# Helix by helix against an MftR C-terminal domain

The target is the MftR C-terminal domain-containing protein from an Acidimicrobiales bacterium. The binder covers a patch built from two stretches of it: a helix lined with greasy side chains and capped by a tyrosine, and a second helix that ends in glycines and runs into an acidic loop. The patch thus offers oily surface, exposed backbone and negative charge close together.

Target sequence: MSERTFFRYFTTKEQAALDPLVEWIDGIVSAIEDAPYTVPLFETATRLIDQGKDDAFPFGPEQVQAGILYYAYPEMQLAFSANMETFRSRVIDQVAARTGTQPHDAFPRALGSAMSAAMLGVIEAWLLGGCQDDLWDLVAHVLVQAGDQLVRPVPRSG

Starting binder sequence: MSRRRRYSRETLARIFDLLEEVLEDQGLDDVLDYVREEREVFRETGEMSDEVLRRVFRRLAER

Backbone model:
């Protein structure tokens, strides 16, 4: 790995380069934490999507630059993964609280882990598509597809 | 999405600067040559093709 390019973008502003991505995810997790426990997580997700479509586009040139560094340098991926672990833990806690289970139980750990991974996956899809889509449109699309694929199995013998 | 076209010429130039620096550092000469050709088009038009970032990100992710 070349230290020259890494030092120019990491030694002075490593966390700042990641902040726009981290702040977007933190906003989602905070909205979950702030919602009453009687509100299904799907409703919170729908509200965030609607609010995001009314607000300024959340990702701009700083996020594009962060994405370039994210894919070019393993140290950037490691730094972002540490932030993602914090978000994963917070979502697990929220699922457990809302379902009357414990954070060490299988369901909240599995669902909270899947939700946090989905947040990263949407960001990666945005980057791999060339940063052209509205990020909230991608979230909305993924949410609809997940509902279609996961909610009702088709009976095998009909 | 039309929002991607709101970047100023100055901002796009900085993105091109970073792309060339990173691709040269990573030794990805094929994509670097492509980016340099696209930068010449950018100098004339003030715009960056939607394909530039898509190809760079996919190439970096394949490493």
């Amino acid at each position: 790995m070349s230290e020259r390019t890494f030092f120019r973008y990491f030694t002075t502003k490593e966390q700042a380069a990641l902040d726009p991505l981290v702040e977007w995810i933190d906003g989602i997790v905070s909205a979950i934490e702030d919602a009453p426990y009687t509100v299904p997580l799907f409703e919170t997700a729908t509200r965030l999507i609607d609010q995001g479509k009314d607000d300024a586009f959340p990702f701009g040139p700083e996020q594009v630059q962060a994405g370039i560094l994210y894919y070019a340098y393993p140290e950037m991926q490691l730094a972002f993964s540490a932030n993602m672990e914090t978000f994963r833990s917070r979502v697990i806690d929220q699922v457990a609280a809302r379902t009357g289970t414990q954070p060490h139980d299988a369901f909240p750990r599995a669902l909270g882990s899947a939700m946090s991974a989905a947040m990263l996956g949407v960001i990666e899809a945005w980057l791999l598509g060339g940063c052209q889509d509205d990020l909230w449109d991608l979230v909305a699309h993924v949410l609809v597809q997940a509902g279609d694929q996961l909610v009702r199995p088709v009976p095998r013998s009909g | 999405m039309s929002r991607r076209r709101r970047y100023s010429r100055e901002t796009l130039a900085r993105i091109f600067d970073l792309l060339e620096e990173v691709l040269e550092d990573q030794g990805l000469d094929d994509v670097l040559d492509y980016v340099r050709e696209e930068r010449e088009v950018f100098r004339e038009t003030g715009e960056m093709s939607d394909e530039v970032l898509r190809r760079v990100f996919r190439r970096l992710a394949e490493r």

The 63-residue binder lies on this patch with its first and third helices. Helix 1 runs along the target's P61–Y73 stretch, while helix 3 sits between that stretch and the target's L127–C131. The binder's arginine-rich start lies near the acidic loop, around the target's D133, D134 and D137.

All structures here are computed models, and each effect on binding is a computed interface score, not a laboratory measurement. Each step tries one substitution on the current lead, the best-scoring design so far.

## L53S

The binder's L53, on helix 3, packed against the target's V64 and G130. This step replaced it with serine, which is smaller and polar.

Predicted affinity fell sharply, and the starting design remained the current lead. The model could no longer place S53 reliably. Serine probably offers too little oily surface to replace leucine beside V64.

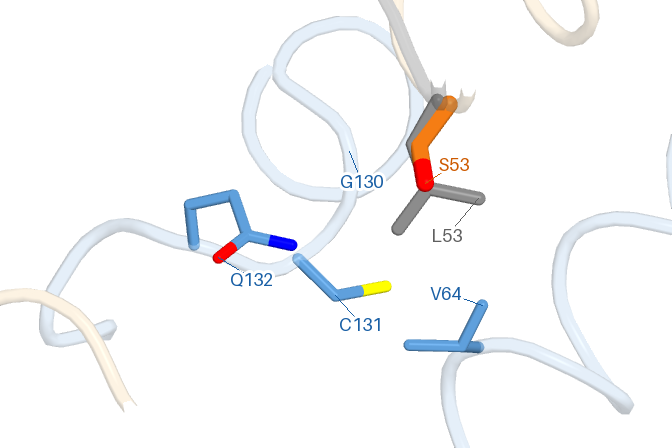
L53S, with the old side chain in gray, the new one in orange and the target's V64, G130, C131 and Q132 in blue. Dashes in these pictures mark polar contacts in a single prediction; the description keeps to bonds found in a majority of the models.

## R54L

Next to L53, the binder's R54 lay against the target's G129, and its side chain hydrogen-bonded to that residue's backbone. The substitution put an uncharged leucine there.

The new design scores above its parent and became the current lead. L54 touched both G129 and G130. The hydrogen bond was gone, so the likely gain is from nonpolar contact with the glycines.

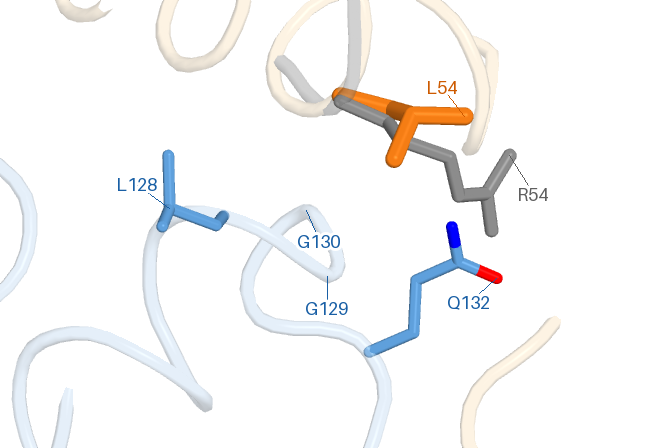
R54L beside the target's L128, G129, G130 and Q132.

## L53F

In the new lead, L53 touched the target's C131 as well as V64 and G130. This step tried phenylalanine, which is also greasy but larger and aromatic.

It scores far below the lead, which stayed in place. F53 still met V64 and G130 and added G129, but L54 lost its contact with G129 and the binder's D50 lost its contacts with Q132. The bulkier ring may have disturbed its neighbors.

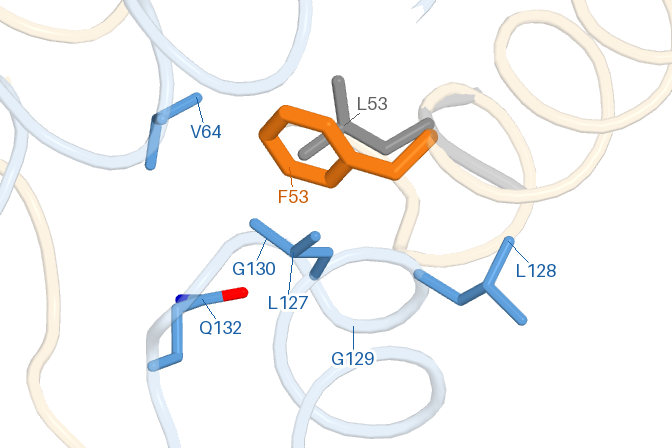
L53F near the target's V64, L127, L128, G129, G130 and Q132, with the old binder laid onto the new pose.

## A61V

The binder's A61, late in helix 3, rested on the target's Y71. Valine is slightly larger and equally nonpolar.

The change is expected to hurt binding, so alanine was kept. V61 still touched Y71, and the binder's R3 even gained a salt bridge with the target's D134, while L54 lost its contact with G130. These contacts don't clearly explain the drop, though the extra bulk may fit poorly.

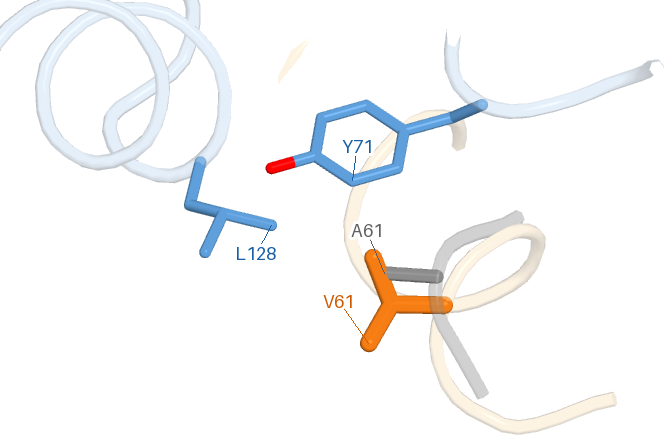
A61V against the target's Y71 and L128.

## L53I

Position 53 came up again, this time with isoleucine. It is as greasy as leucine and has the same number of atoms, but branches closer to the backbone. The leucine still touched the target's V64, G130 and C131.

Predicted affinity was much lower, and L53 stayed. As with serine, the model gave no reliable placement for the new residue. Since greasiness barely changed, side-chain shape is the likelier cause.

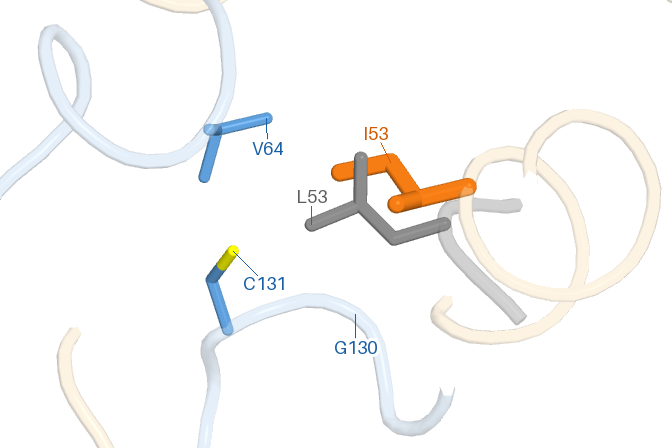
L53I at the target's V64, G130 and C131.

## Q26L

At the end of helix 1, the side chain of the binder's Q26 hydrogen-bonded to the backbone of the target's A72. Leucine cannot make that bond, but offers more oily surface.

Predicted affinity rose, and Q26L joined R54L in the current lead. L26 packed against A72 and Y73. Nonpolar contact there seems to be worth more, in the model, than the lost hydrogen bond.

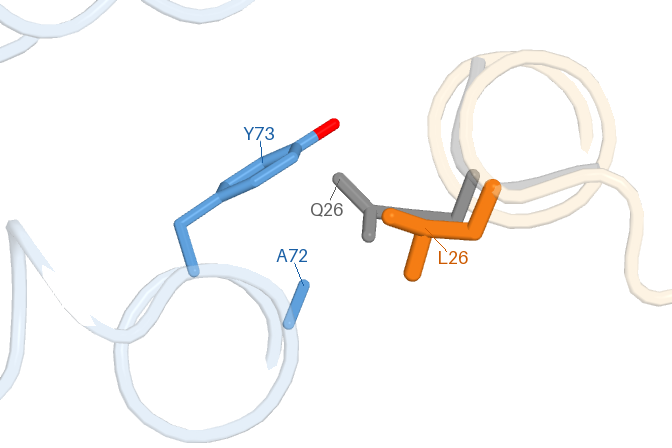
Q26L beside the target's A72 and Y73.

## F57W

The binder's F57 had the broadest reach on helix 3, touching the target's G67, I68, Y71, L127, L128 and C131. The substitution brought in tryptophan, a larger aromatic.

The result scores far below the lead, so phenylalanine stayed. W57 kept only Y71 and L128 from that set and added E124. Nearby, L53 lost G130 and L54 lost G129. Tryptophan is probably too big for this site.

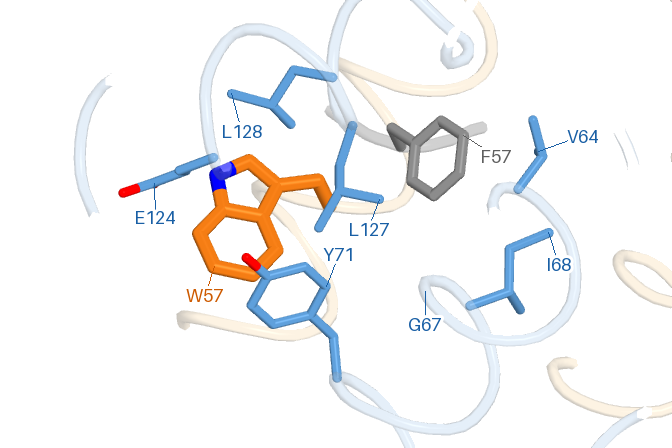
F57W among the target's V64, G67, I68, Y71, E124, L127 and L128.

## L53W

Tryptophan was then tried at position 53, where leucine met the target's V64, G130 and C131.

This variant is predicted to bind less well, though the loss was smaller than with serine, phenylalanine or isoleucine. The lead did not change. W53 packed on V64, G129 and G130 and hydrogen-bonded to Q132, but L54 lost G129 and F57 lost C131. Its size may have cost the neighbors more than its own contacts returned.

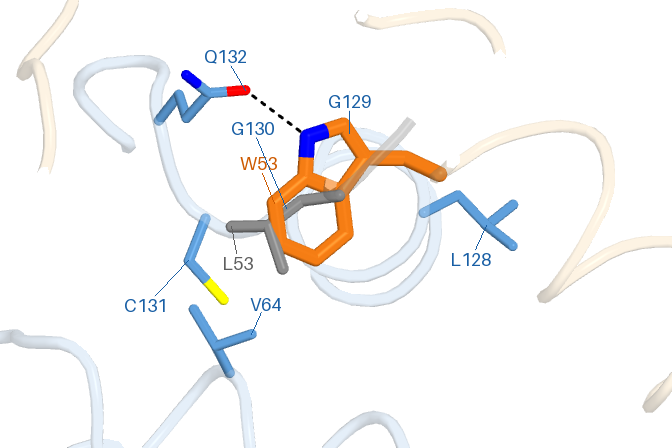
L53W near the target's V64, L128, G129, G130, C131 and Q132.

## L60W

One turn beyond F57, the binder's L60 packed on the target's Y71 and A72. It too was exchanged for tryptophan.

Predicted affinity dropped by a large margin, and the lead kept its leucine. W60 held both contacts and added I68, yet the binder's V22 lost I68 and A61 lost Y71. The large ring system may have crowded them out.

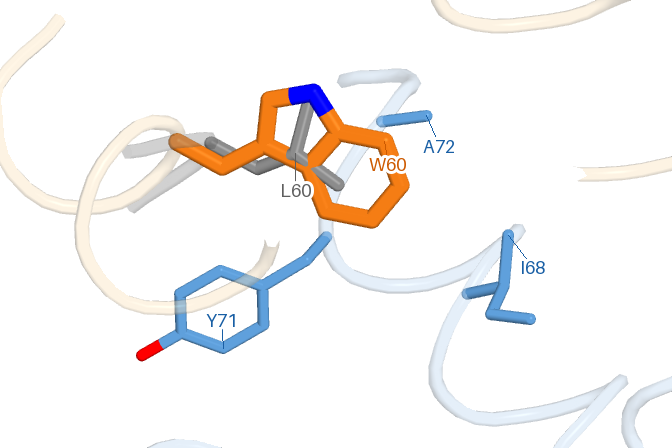
L60W beside the target's I68, Y71 and A72.

## T11A

Near the start of helix 1, the binder's T11 touched the target's P61. Alanine is smaller and lacks threonine's hydroxyl group.

The substitution is expected to help, and it was carried forward alongside R54L and Q26L. A11 still touched P61, and the binder's I15 gained contact with V64. A small, nonpolar residue may simply suit the proline better.

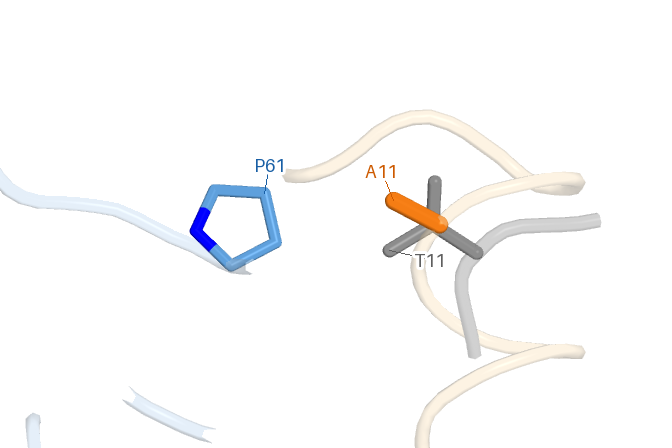
T11A at the target's P61.

## R63W

The binder's last residue, R63, hydrogen-bonded through its side chain to the backbone of the target's A72. Tryptophan would swap positive charge for a large aromatic surface.

The variant scores below the lead, and arginine remained. W63 settled into no lasting contact with the target, so the lost hydrogen bond probably accounts for at least part of the drop.

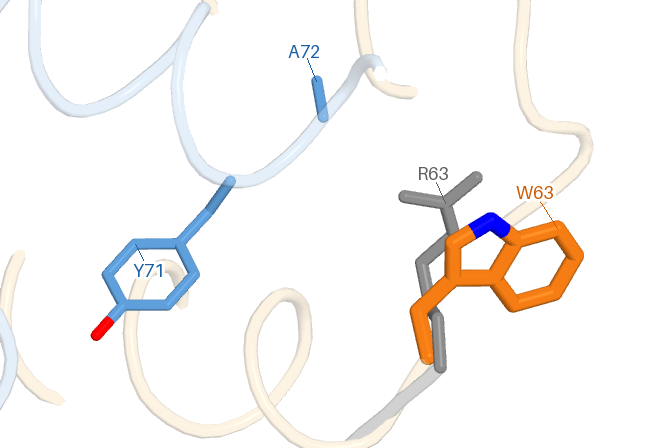
R63W near the target's Y71 and A72.

## R58E

On helix 3, the side chain of the binder's R58 hydrogen-bonded to the backbone of the target's L128. Glutamate reverses the charge.

Predicted affinity was lower, and the lead stood. E58 made no stable contact with the target, which suggests that the arginine's hydrogen bond was useful.

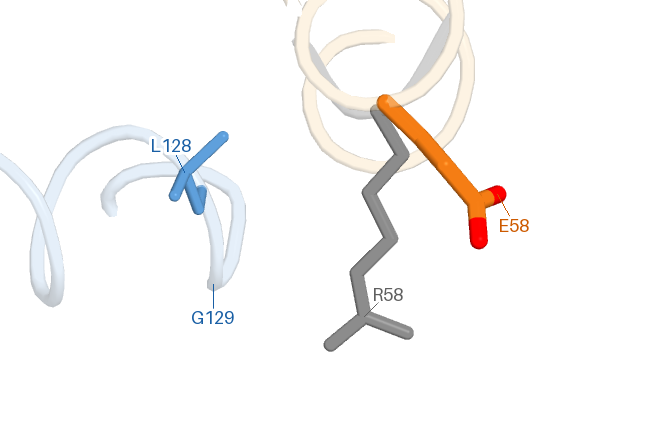
R58E beside the target's L128 and G129.

## F57L

Back at position 57, phenylalanine still touched the target's G67, I68, Y71, L127, L128 and C131. Leucine is smaller and greasy but not aromatic.

The two designs score about the same, and with no gain to carry forward, F57 stayed. L57 touched only I68 and L128, and D50 lost its contacts with Q132. The contact list alone would have suggested a loss, so it does not explain this result.

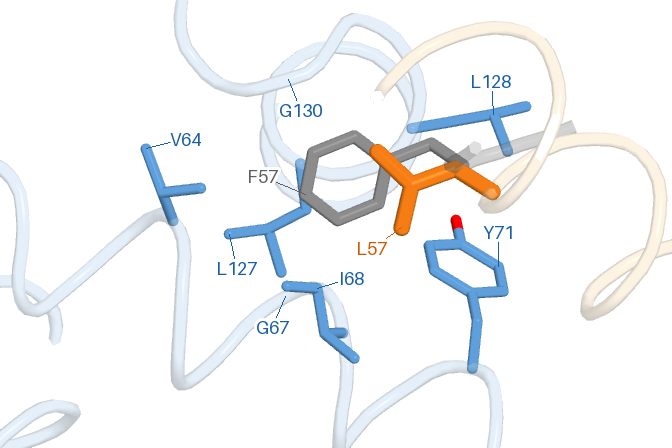
F57L among the target's V64, G67, I68, Y71, L127, L128 and G130.

## R58M

Methionine at position 58 tested a long side chain without charge, in place of the arginine that hydrogen-bonded to the backbone of the target's L128.

It is expected to weaken binding, and arginine was kept. M58 found no steady partner on the target. Glutamate and methionine differ in charge, but both lose the hydrogen bond, which makes that bond the likeliest shared cause.

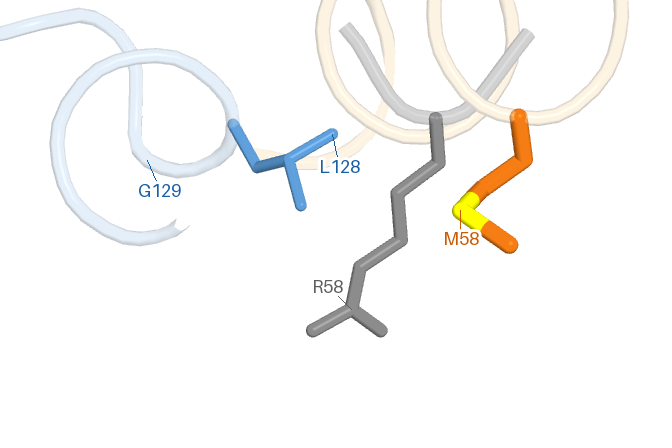
R58M beside the target's L128 and G129.

## F57K

Lysine took the place of F57 and its six target contacts, putting a positive charge in an oily setting.

Predicted affinity fell steeply, and the lead was unchanged. The whole binder shifted in the model. K57 kept contact with Y71 and L128, while V22 lost I68 and L26 lost A72. Burying a charge among greasy residues is usually costly, and that probably applies here.

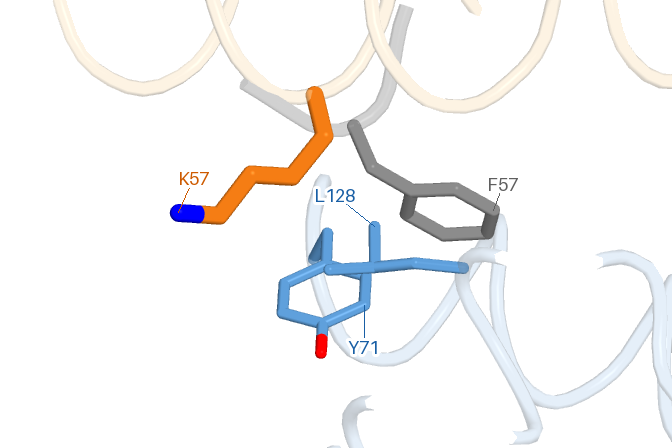
F57K at the target's Y71 and L128, with the old binder laid onto the new pose.

## I15K

On helix 1, the binder's I15 packed on the target's P61 and V64. Lysine was tried here too.

The design scores far below the lead, which kept its isoleucine. K15 had no lasting contact with the target, and Y7 lost V64, L18 lost L69 and L53 lost C131. A charged side chain seems a poor match for this nonpolar spot.

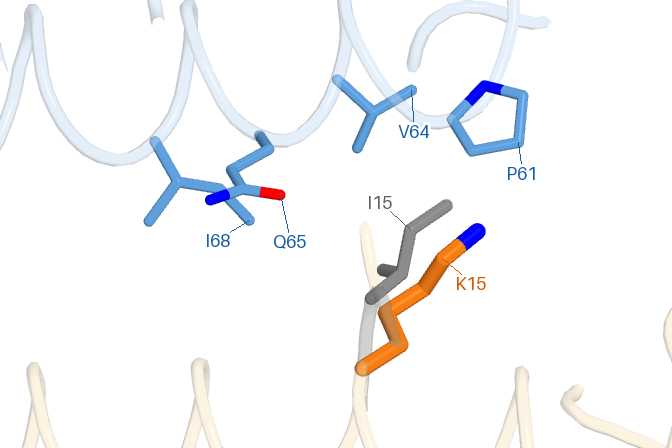
I15K near the target's P61, V64, Q65 and I68.

## L60Y

Tyrosine replaced L60, which packed on the target's Y71 and A72. It is aromatic like tryptophan, but smaller and with a hydroxyl group.

Predicted affinity went down, less severely than with tryptophan, and leucine stayed. Y60 kept both contacts, but A61 again lost Y71, and F57 lost C131. As with tryptophan, the added bulk may have disturbed the neighbors.

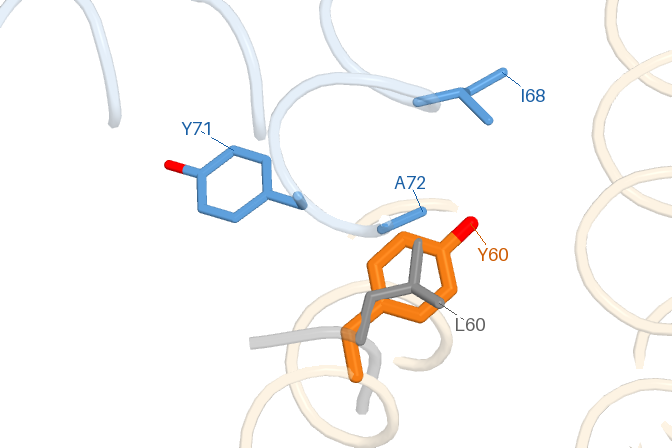
L60Y beside the target's I68, Y71 and A72, with the old binder laid onto the new pose.

## R3K

In the binder's opening loop, R3 formed a salt bridge with the target's D137. Lysine carries the same positive charge on a different end group.

The score hardly moved, so R3 was retained. K3 lost the salt bridge and made only slight contact with Q132. That bridge, at the edge of the interface, may add little in the model.

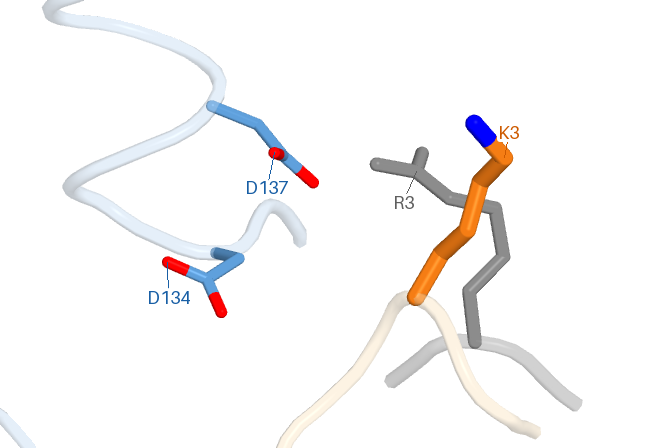
R3K near the target's D134 and D137.

## The final design

The best design carries R54L + Q26L + T11A and scores far above the starting binder. The model is confident in its interface, but whether it binds in reality is unknown.

Final binder sequence: MSRRRRYSREALARIFDLLEEVLEDLGLDDVLDYVREEREVFRETGEMSDEVLLRVFRRLAER

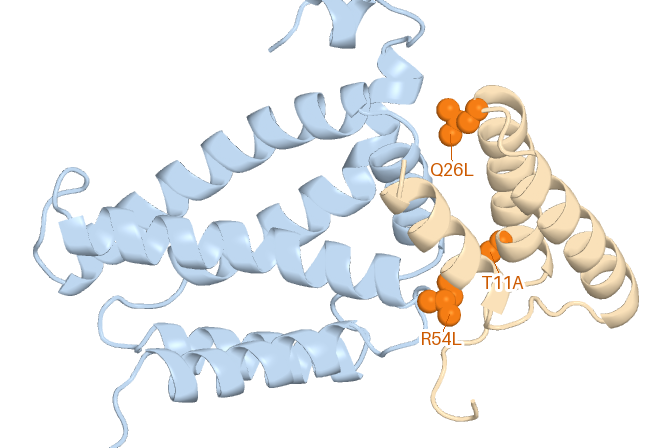
The whole final complex, with the target in pale blue, the binder in pale orange and the side chains that differ from the start as orange spheres.

## What this target wants from a binder

The predictions favor a greasy core with closely matched sizes. Position 53, facing the target's V64, G130 and C131, is the strictest: serine, isoleucine, phenylalanine and tryptophan all scored below leucine. Position 57, facing I68 and L128, accepted phenylalanine or leucine about equally, but not tryptophan or lysine. Position 60 favored leucine over two larger aromatics beside Y71 and A72, and position 61 favored alanine over valine.

On helix 1, position 15 calls for a nonpolar side chain against P61 and V64, judging by the one lysine tried. Leucine at 26 suits A72 and Y73 better than glutamine did, and alanine at 11 suits P61 better than threonine did. Leucine at 54 likewise scored above arginine beside G129 and G130. Each of these three gains was seen on its own, though only in the lead of that moment.

Polar groups still have a place where they reach exposed backbone. Arginine at 58, bonded to L128, and at 63, bonded to A72, outscored every replacement tried. Yet trading a hydrogen bond for oily contact paid off at 26 and 54, so such bonds need judging one position at a time. At position 3, arginine and lysine scored alike, so the exact salt bridge there seems to matter little.

What to avoid, then, is charge in the oily center, oversized rings on helix 3, and the assumption that more contacts mean a better score. Tryptophan at 60 gained a contact and scored far lower, while leucine at 57 lost several and held level.